Mutating a nanobody against a GreA/GreB C-terminal domain

A leucine in a target loop was the most distinctive residue of this site, held by both the framework and the binding loops of the starting nanobody. The target was a transcription elongation factor GreA/GreB C-terminal domain-containing protein from Paenibacillus montanisoli. All structures and binding effects here came from computation rather than measurement.

Target sequence: MCFMISIEKIWEFTIIVSNINETTLHSTVLIGSRVKLRYEDDDSCESYTVVFPNEAQPELNRISFLSPIGRKLLLSKVMQSHELDIPLGVIKINIEGIQFGG

Starting nanobody, the first lead: QVQLQESGGGLVQAGDSLRLSCTTSGSTFGIRRTGWFRQAPGEEREFGASISRGGRTNYADSVKGRFTISRDNAKNTVYLQMNSLKAEDTAVYYCAAFISGLSLSISDSRYWGQGTQVTVSS

That leucine, L88, lay between the target's I86 and I91, and another target loop presented the acidic D41 and D42. Numbering is sequential along each chain, not by an antibody scheme. All mutations were in the nanobody.

1. S100E and G101E altered CDR3, where S100 hydrogen-bonded to target E46 and Y48, and G101 grazed target I63 and I69. Computed binding went down. No reliable pose emerged; acidic side chains may have clashed with the charge of E46.

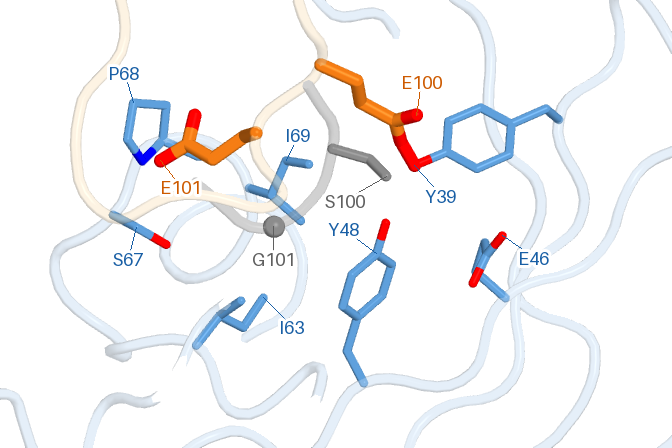
S100E and G101E near target E46, Y48 and I69, with old side chains gray, new ones orange and target residues blue. Throughout, dashed lines are the polar contacts of just the one model drawn; the text counts only contacts that most of the models share.

2. S52Q and R53S changed CDR2, where S52 hydrogen-bonded to target D41 and R53 formed a salt bridge with target D42. The predicted effect was strongly negative. The variant could not be placed confidently, perhaps because its hold on the acidic loop was disrupted.

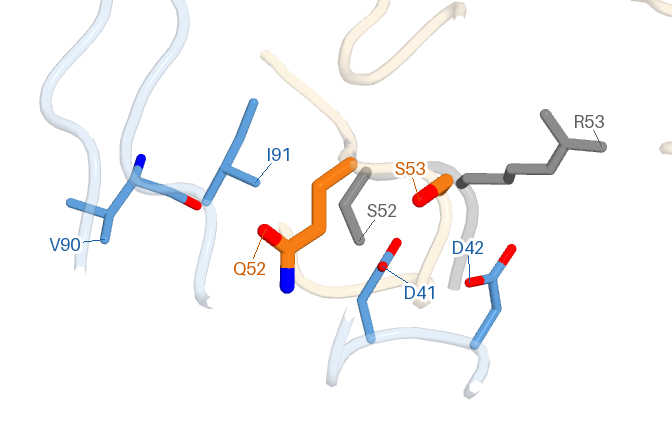
S52Q and R53S laid onto the earlier pose, near target D41 and D42.

3. G54S and G101P replaced two glycines, the first bonded through its backbone to target D41, the second skimming target I69. The pair was predicted to destabilize the complex. The pose was uncertain; either loop may have needed glycine's backbone freedom.

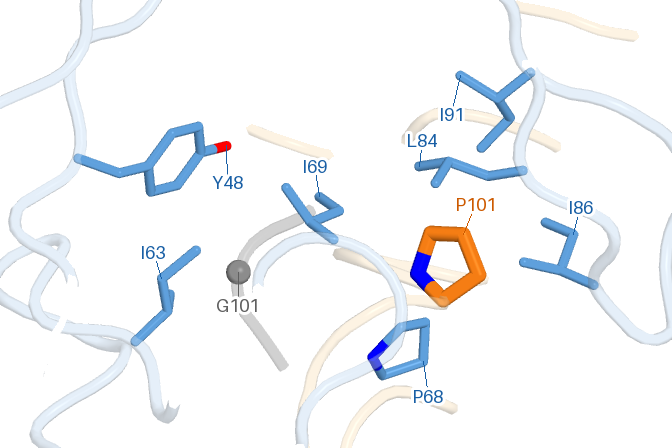
G101P laid onto the earlier pose, near target Y48, I63 and I69.

4. R33Y came with S103G. R33 in CDR1 lay against target I86, L88, G89 and I91 and bonded to the L88 backbone, while S103 touched target S67. Computed binding rose sharply, making this the current lead. Y33 packed against L88, G89 and I91 and hydrogen-bonded to the target's V90 backbone; G103 made little contact. A ring plausibly suited this nonpolar surface better than a charge, though neither mutation was tested alone.

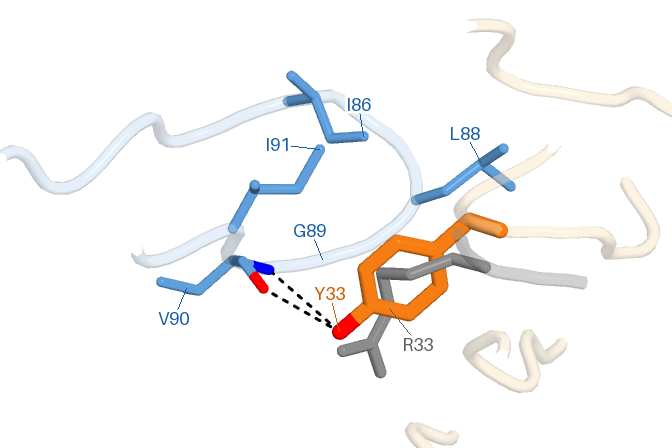
R33Y beside target L88, G89, V90 and I91.

5. S100Y and L104F replaced a serine bonded to target Y39 and Y48 and a leucine resting on target P87 and L88. The predicted effect was negative. The pose shifted, with Y100 on target L84, I86 and I91 and F104 on target P53 and L66. The rings may not have fitted the earlier arrangement.

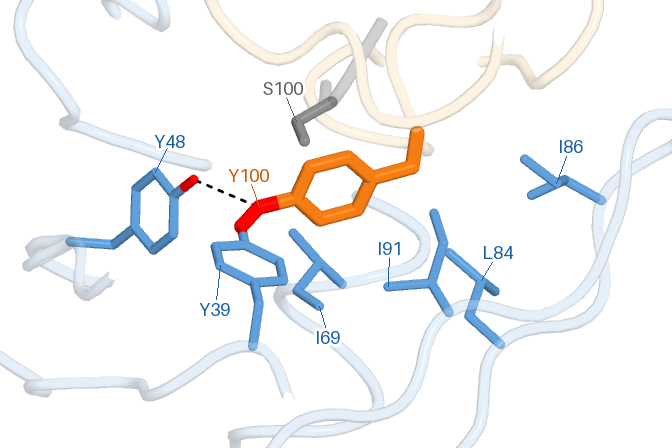
S100Y with the old binder laid onto the new pose, near target L84, I86 and I91.

6. F29I, R53Y, G55Y and S100F came together. F29 touched target P58 and E59, R53 paired with target D42, G55 grazed target D41, and S100 bonded to target Y39 and Y48. Computed binding fell steeply. F100 packed against target Y39, Y48, I69 and I91, but the other new residues made little or no contact. Losing the salt bridge and F29's packing probably outweighed that gain.

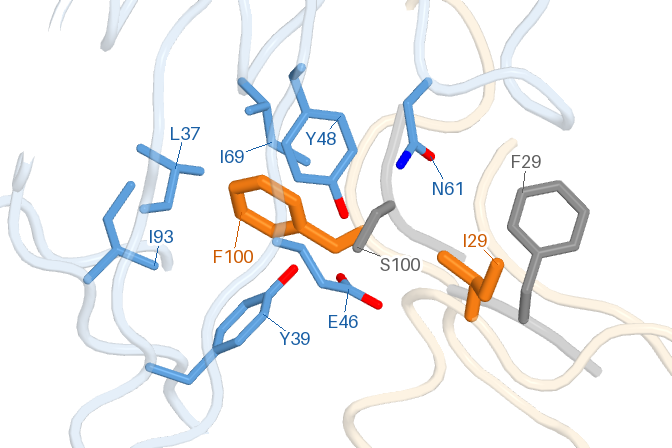
S100F and F29I near target Y39, Y48, N61 and I69.

7. Y33M, R56N, N58I and G101R replaced the tyrosine bonded to the target's V90 backbone and three residues in only light contact. They were predicted to destabilize the complex severely. Without a dependable pose, the loss of the ring was just one possible cause.

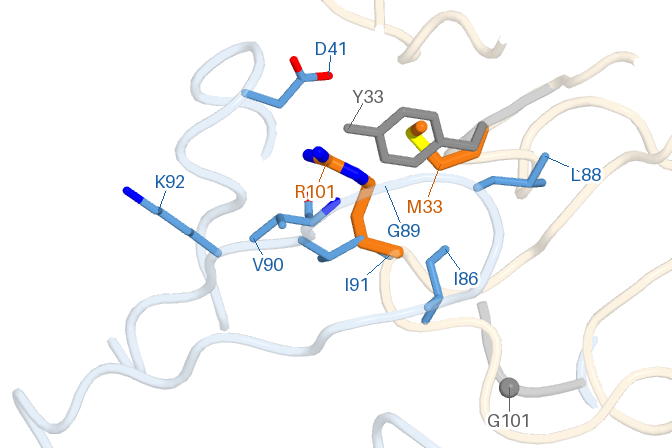
G101R and Y33M laid onto the earlier pose, near target I86, L88 and I91.

8. Y33R and F98E removed two rings that met target I91, with F98 in CDR3 also covering target P68 and I86. The predicted effect was large and negative. No trustworthy pose resulted, and charges were probably poor partners for this hydrophobic patch.

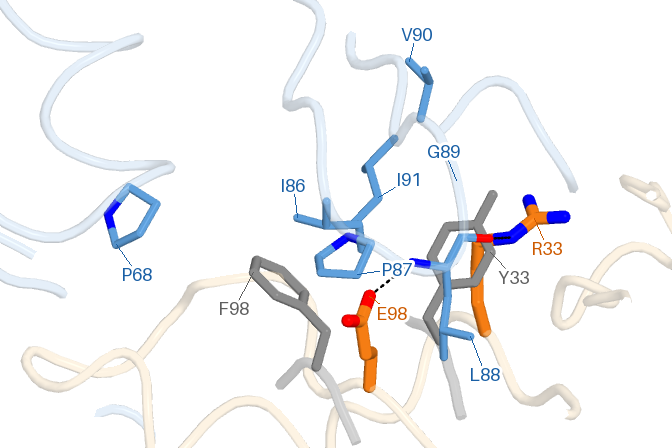
Y33R and F98E near target P68, I86, L88 and I91.

9. G35D and G101M added side chains where glycines had brushed target L88 and I69, respectively. Computed binding dropped far below that of the current lead. The binding mode was unresolved; crowding, or an acid near L88, may have been responsible.

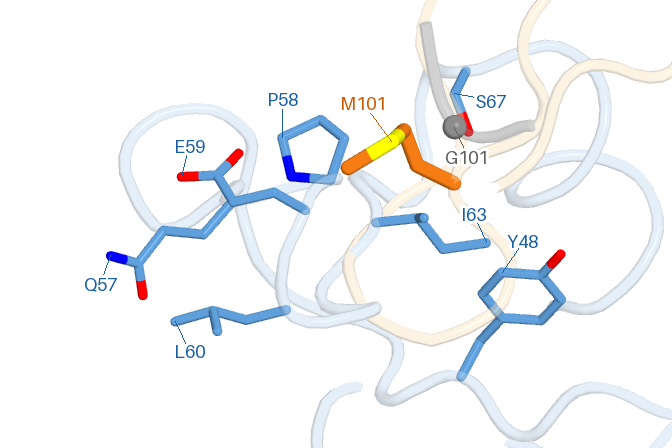
G101M laid onto the earlier pose, near target Y48, P58 and I63.

10. R32F was paired with L102I. R32 lay along target Y39 and I91, formed a salt bridge with D42 and bonded to S44, while L102 touched target P58. The variant was predicted to destabilize the complex greatly. It had no reliable pose, possibly because phenylalanine could not supply arginine's polar contacts.

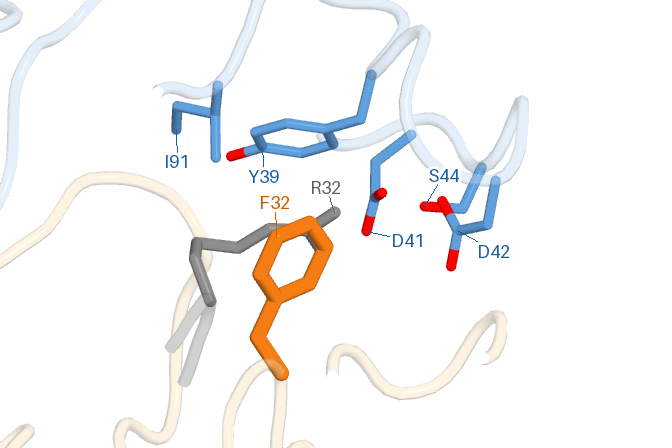
R32F near target Y39, D42, S44 and I91.

11. G30R and F98Y changed a CDR1 glycine without steady contacts and the ring on target P68, I86 and I91. Computed binding went up, and the variant became the current lead. R30 hydrogen-bonded to target N61 and the P58 backbone, Y98 retained I86 and I91, and the nanobody's I106 gained target P68 and I86. Arginine's reach may have helped, although its share was not isolated.

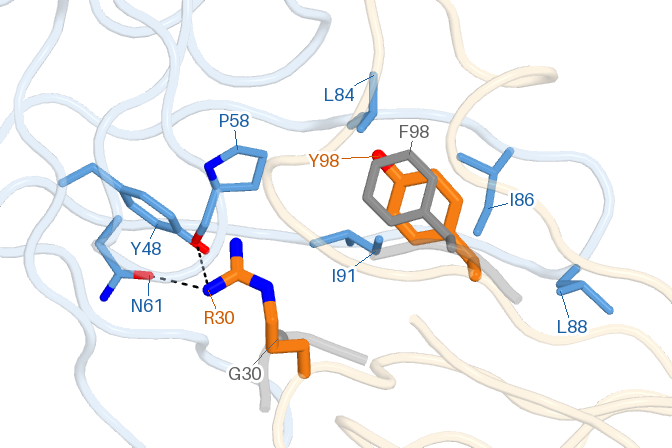
F98Y and G30R near target P58, N61, I86 and I91.

12. Y33F and S100N altered residues that hydrogen-bonded to the target, Y33 to the V90 backbone and S100 to Y39, E46 and Y48. The predicted effect was negative. F33 still packed but, lacking a hydroxyl, lost its bond, and N100 made only faint contact. R30 also lost its bond to the target's P58 backbone. These uncompensated losses were the likely cost.

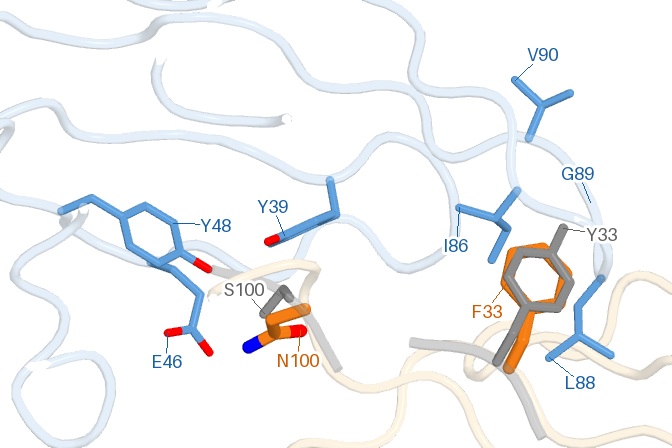
Y33F and S100N near target Y39, E46, Y48 and V90.

13. S52K and S105V replaced serines that bonded to target D41 and grazed target P68, respectively. Computed binding went down sharply. The pose was uncertain. Despite its complementary charge, lysine may have been too long, as glutamine may have been in variant 2.

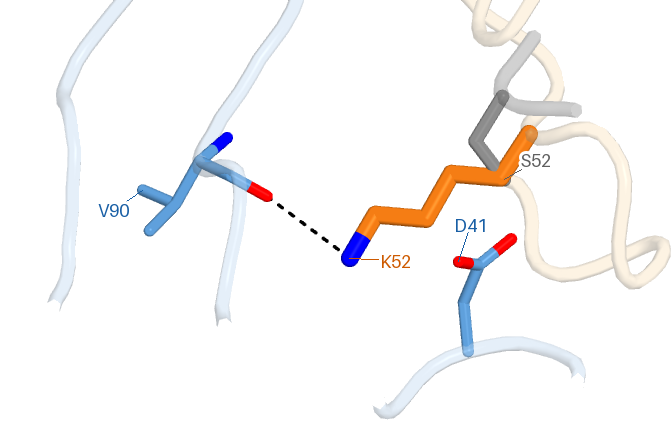
S52K near target D41 and V90.

14. T34D, S50H, G101L and S105R were combined. S50 packed against target L88 and bonded to its backbone; the others hardly touched the target. The set was predicted to be strongly destabilizing. No convincing pose was found, though histidine could have crowded L88.

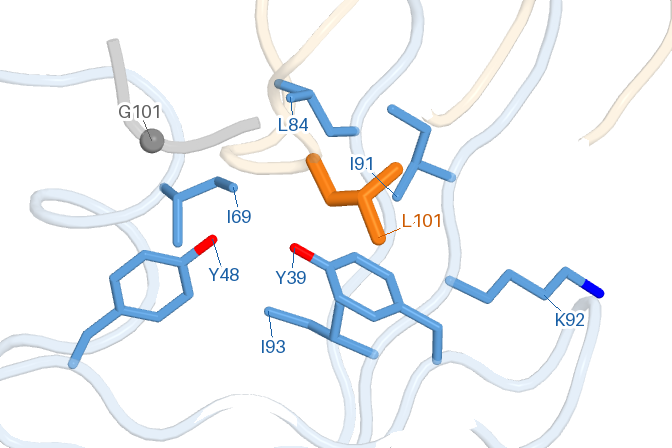
G101L laid onto the earlier pose, near target Y39, Y48 and I69.

15. L102M and L104P replaced leucines on target P58 and L66, respectively, with the L104 backbone also bonded to target R71. Computed binding was essentially unchanged, so the current lead stayed. M102 kept P58, whereas P104 only skimmed target P68. The contacts did not explain why this loss was tolerated.

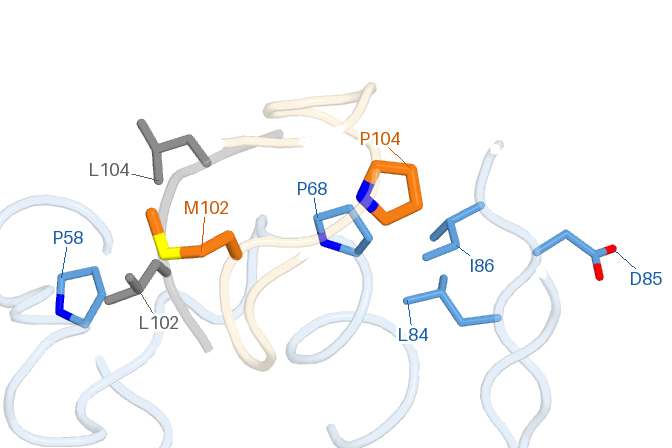
L104P and L102M with the old binder laid onto the new pose, near target P58 and P68.

16. S100P, L102G, I106H and R110M remodelled CDR3. On the target, S100 bonded to Y39, E46 and Y48, L102 touched P58, I106 met P68 and I86, and R110 grazed P87. The combination was predicted to stabilize the complex and became the current lead. P100 packed against target I69, and G102 made little contact. H106 spanned target P68, L84, I86 and P87 and bonded to the D85 backbone, while M110 met P87 and L88. R30 traded its bond to target N61 for packing on E59. Broader coverage around P87 plausibly repaid the lost bonds, but no single mutation could be credited.

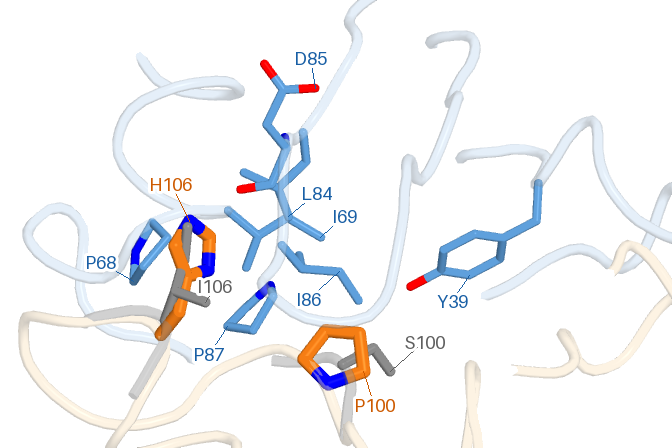
I106H and S100P near target P68, I69, D85, I86 and P87.

17. R30Y and G101Y replaced the arginine on target P58 and E59 and the glycine skimming target I63 and I69. Computed binding declined. Y101 packed against target Y48, P58 and I63, but Y30 barely reached the target. The new packing apparently did not offset losing R30's backbone bond to P58 or the flexibility of glycine.

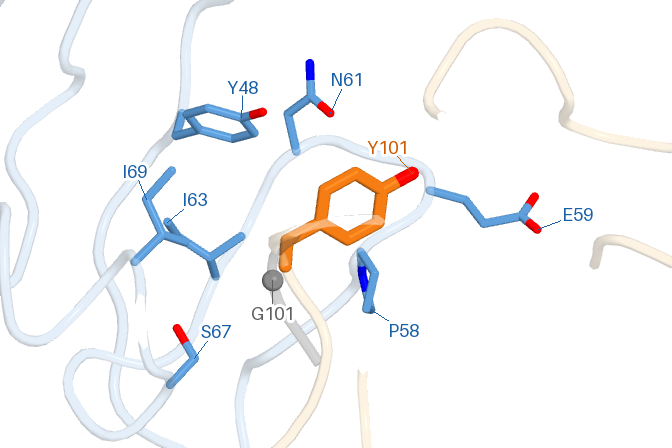
G101Y near target Y48, P58 and I63.

18. R32W, R53S, P100F and G102L replaced both arginines paired with target D42, the proline on target I69 and a glycine near target S67. The predicted effect was strongly negative. W32 kept target Y39 and I91, F100 met Y48 and I69, and L102 reached P58. S53 hydrogen-bonded to D42, but both salt bridges were gone, a loss that added packing probably could not repay.

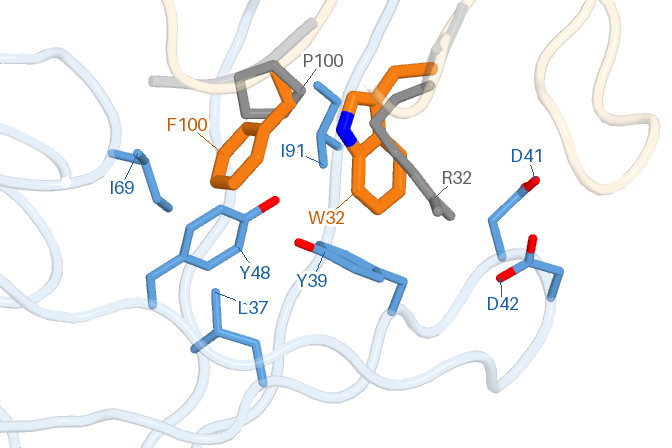
R32W and P100F near target Y39, D42, Y48 and I69.

Variant 16 was the best design overall, with a confidently modelled interface and computed binding far above the start. It carried G30R, R33Y, F98Y, S100P, L102G, S103G, I106H and R110M.

Final sequence: QVQLQESGGGLVQAGDSLRLSCTTSGSTFRIRYTGWFRQAPGEEREFGASISRGGRTNYADSVKGRFTISRDNAKNTVYLQMNSLKAEDTAVYYCAAYIPGGGLSHSDSMYWGQGTQVTVSS

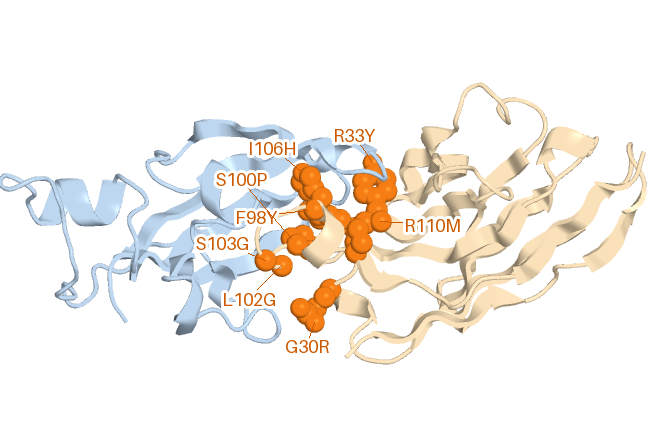
The final complex, with the target pale blue, the nanobody pale orange and side chains differing from the start as orange spheres.

The predictions favored enclosing the target's hydrophobic stretch from I86 to I91 while hydrogen-bonding to the backbone in and beside it. On the nanobody, that meant rings at 37, 47 and 98, tyrosine at 33, a small serine at 50, and histidine and methionine at 106 and 110. At the target's acidic loop, they favored R32 and R53 for D42, with the compact S52 and G54 for D41. R30 reached target P58, and proline at 100 suited target I69.

The predictions disfavored removing the arginines facing D42, placing acids near the hydrophobic stretch, enlarging nanobody position 52, putting aromatic rings at 100 and replacing G101. Every variant changed several residues, so these preferences remained inferences from combinations.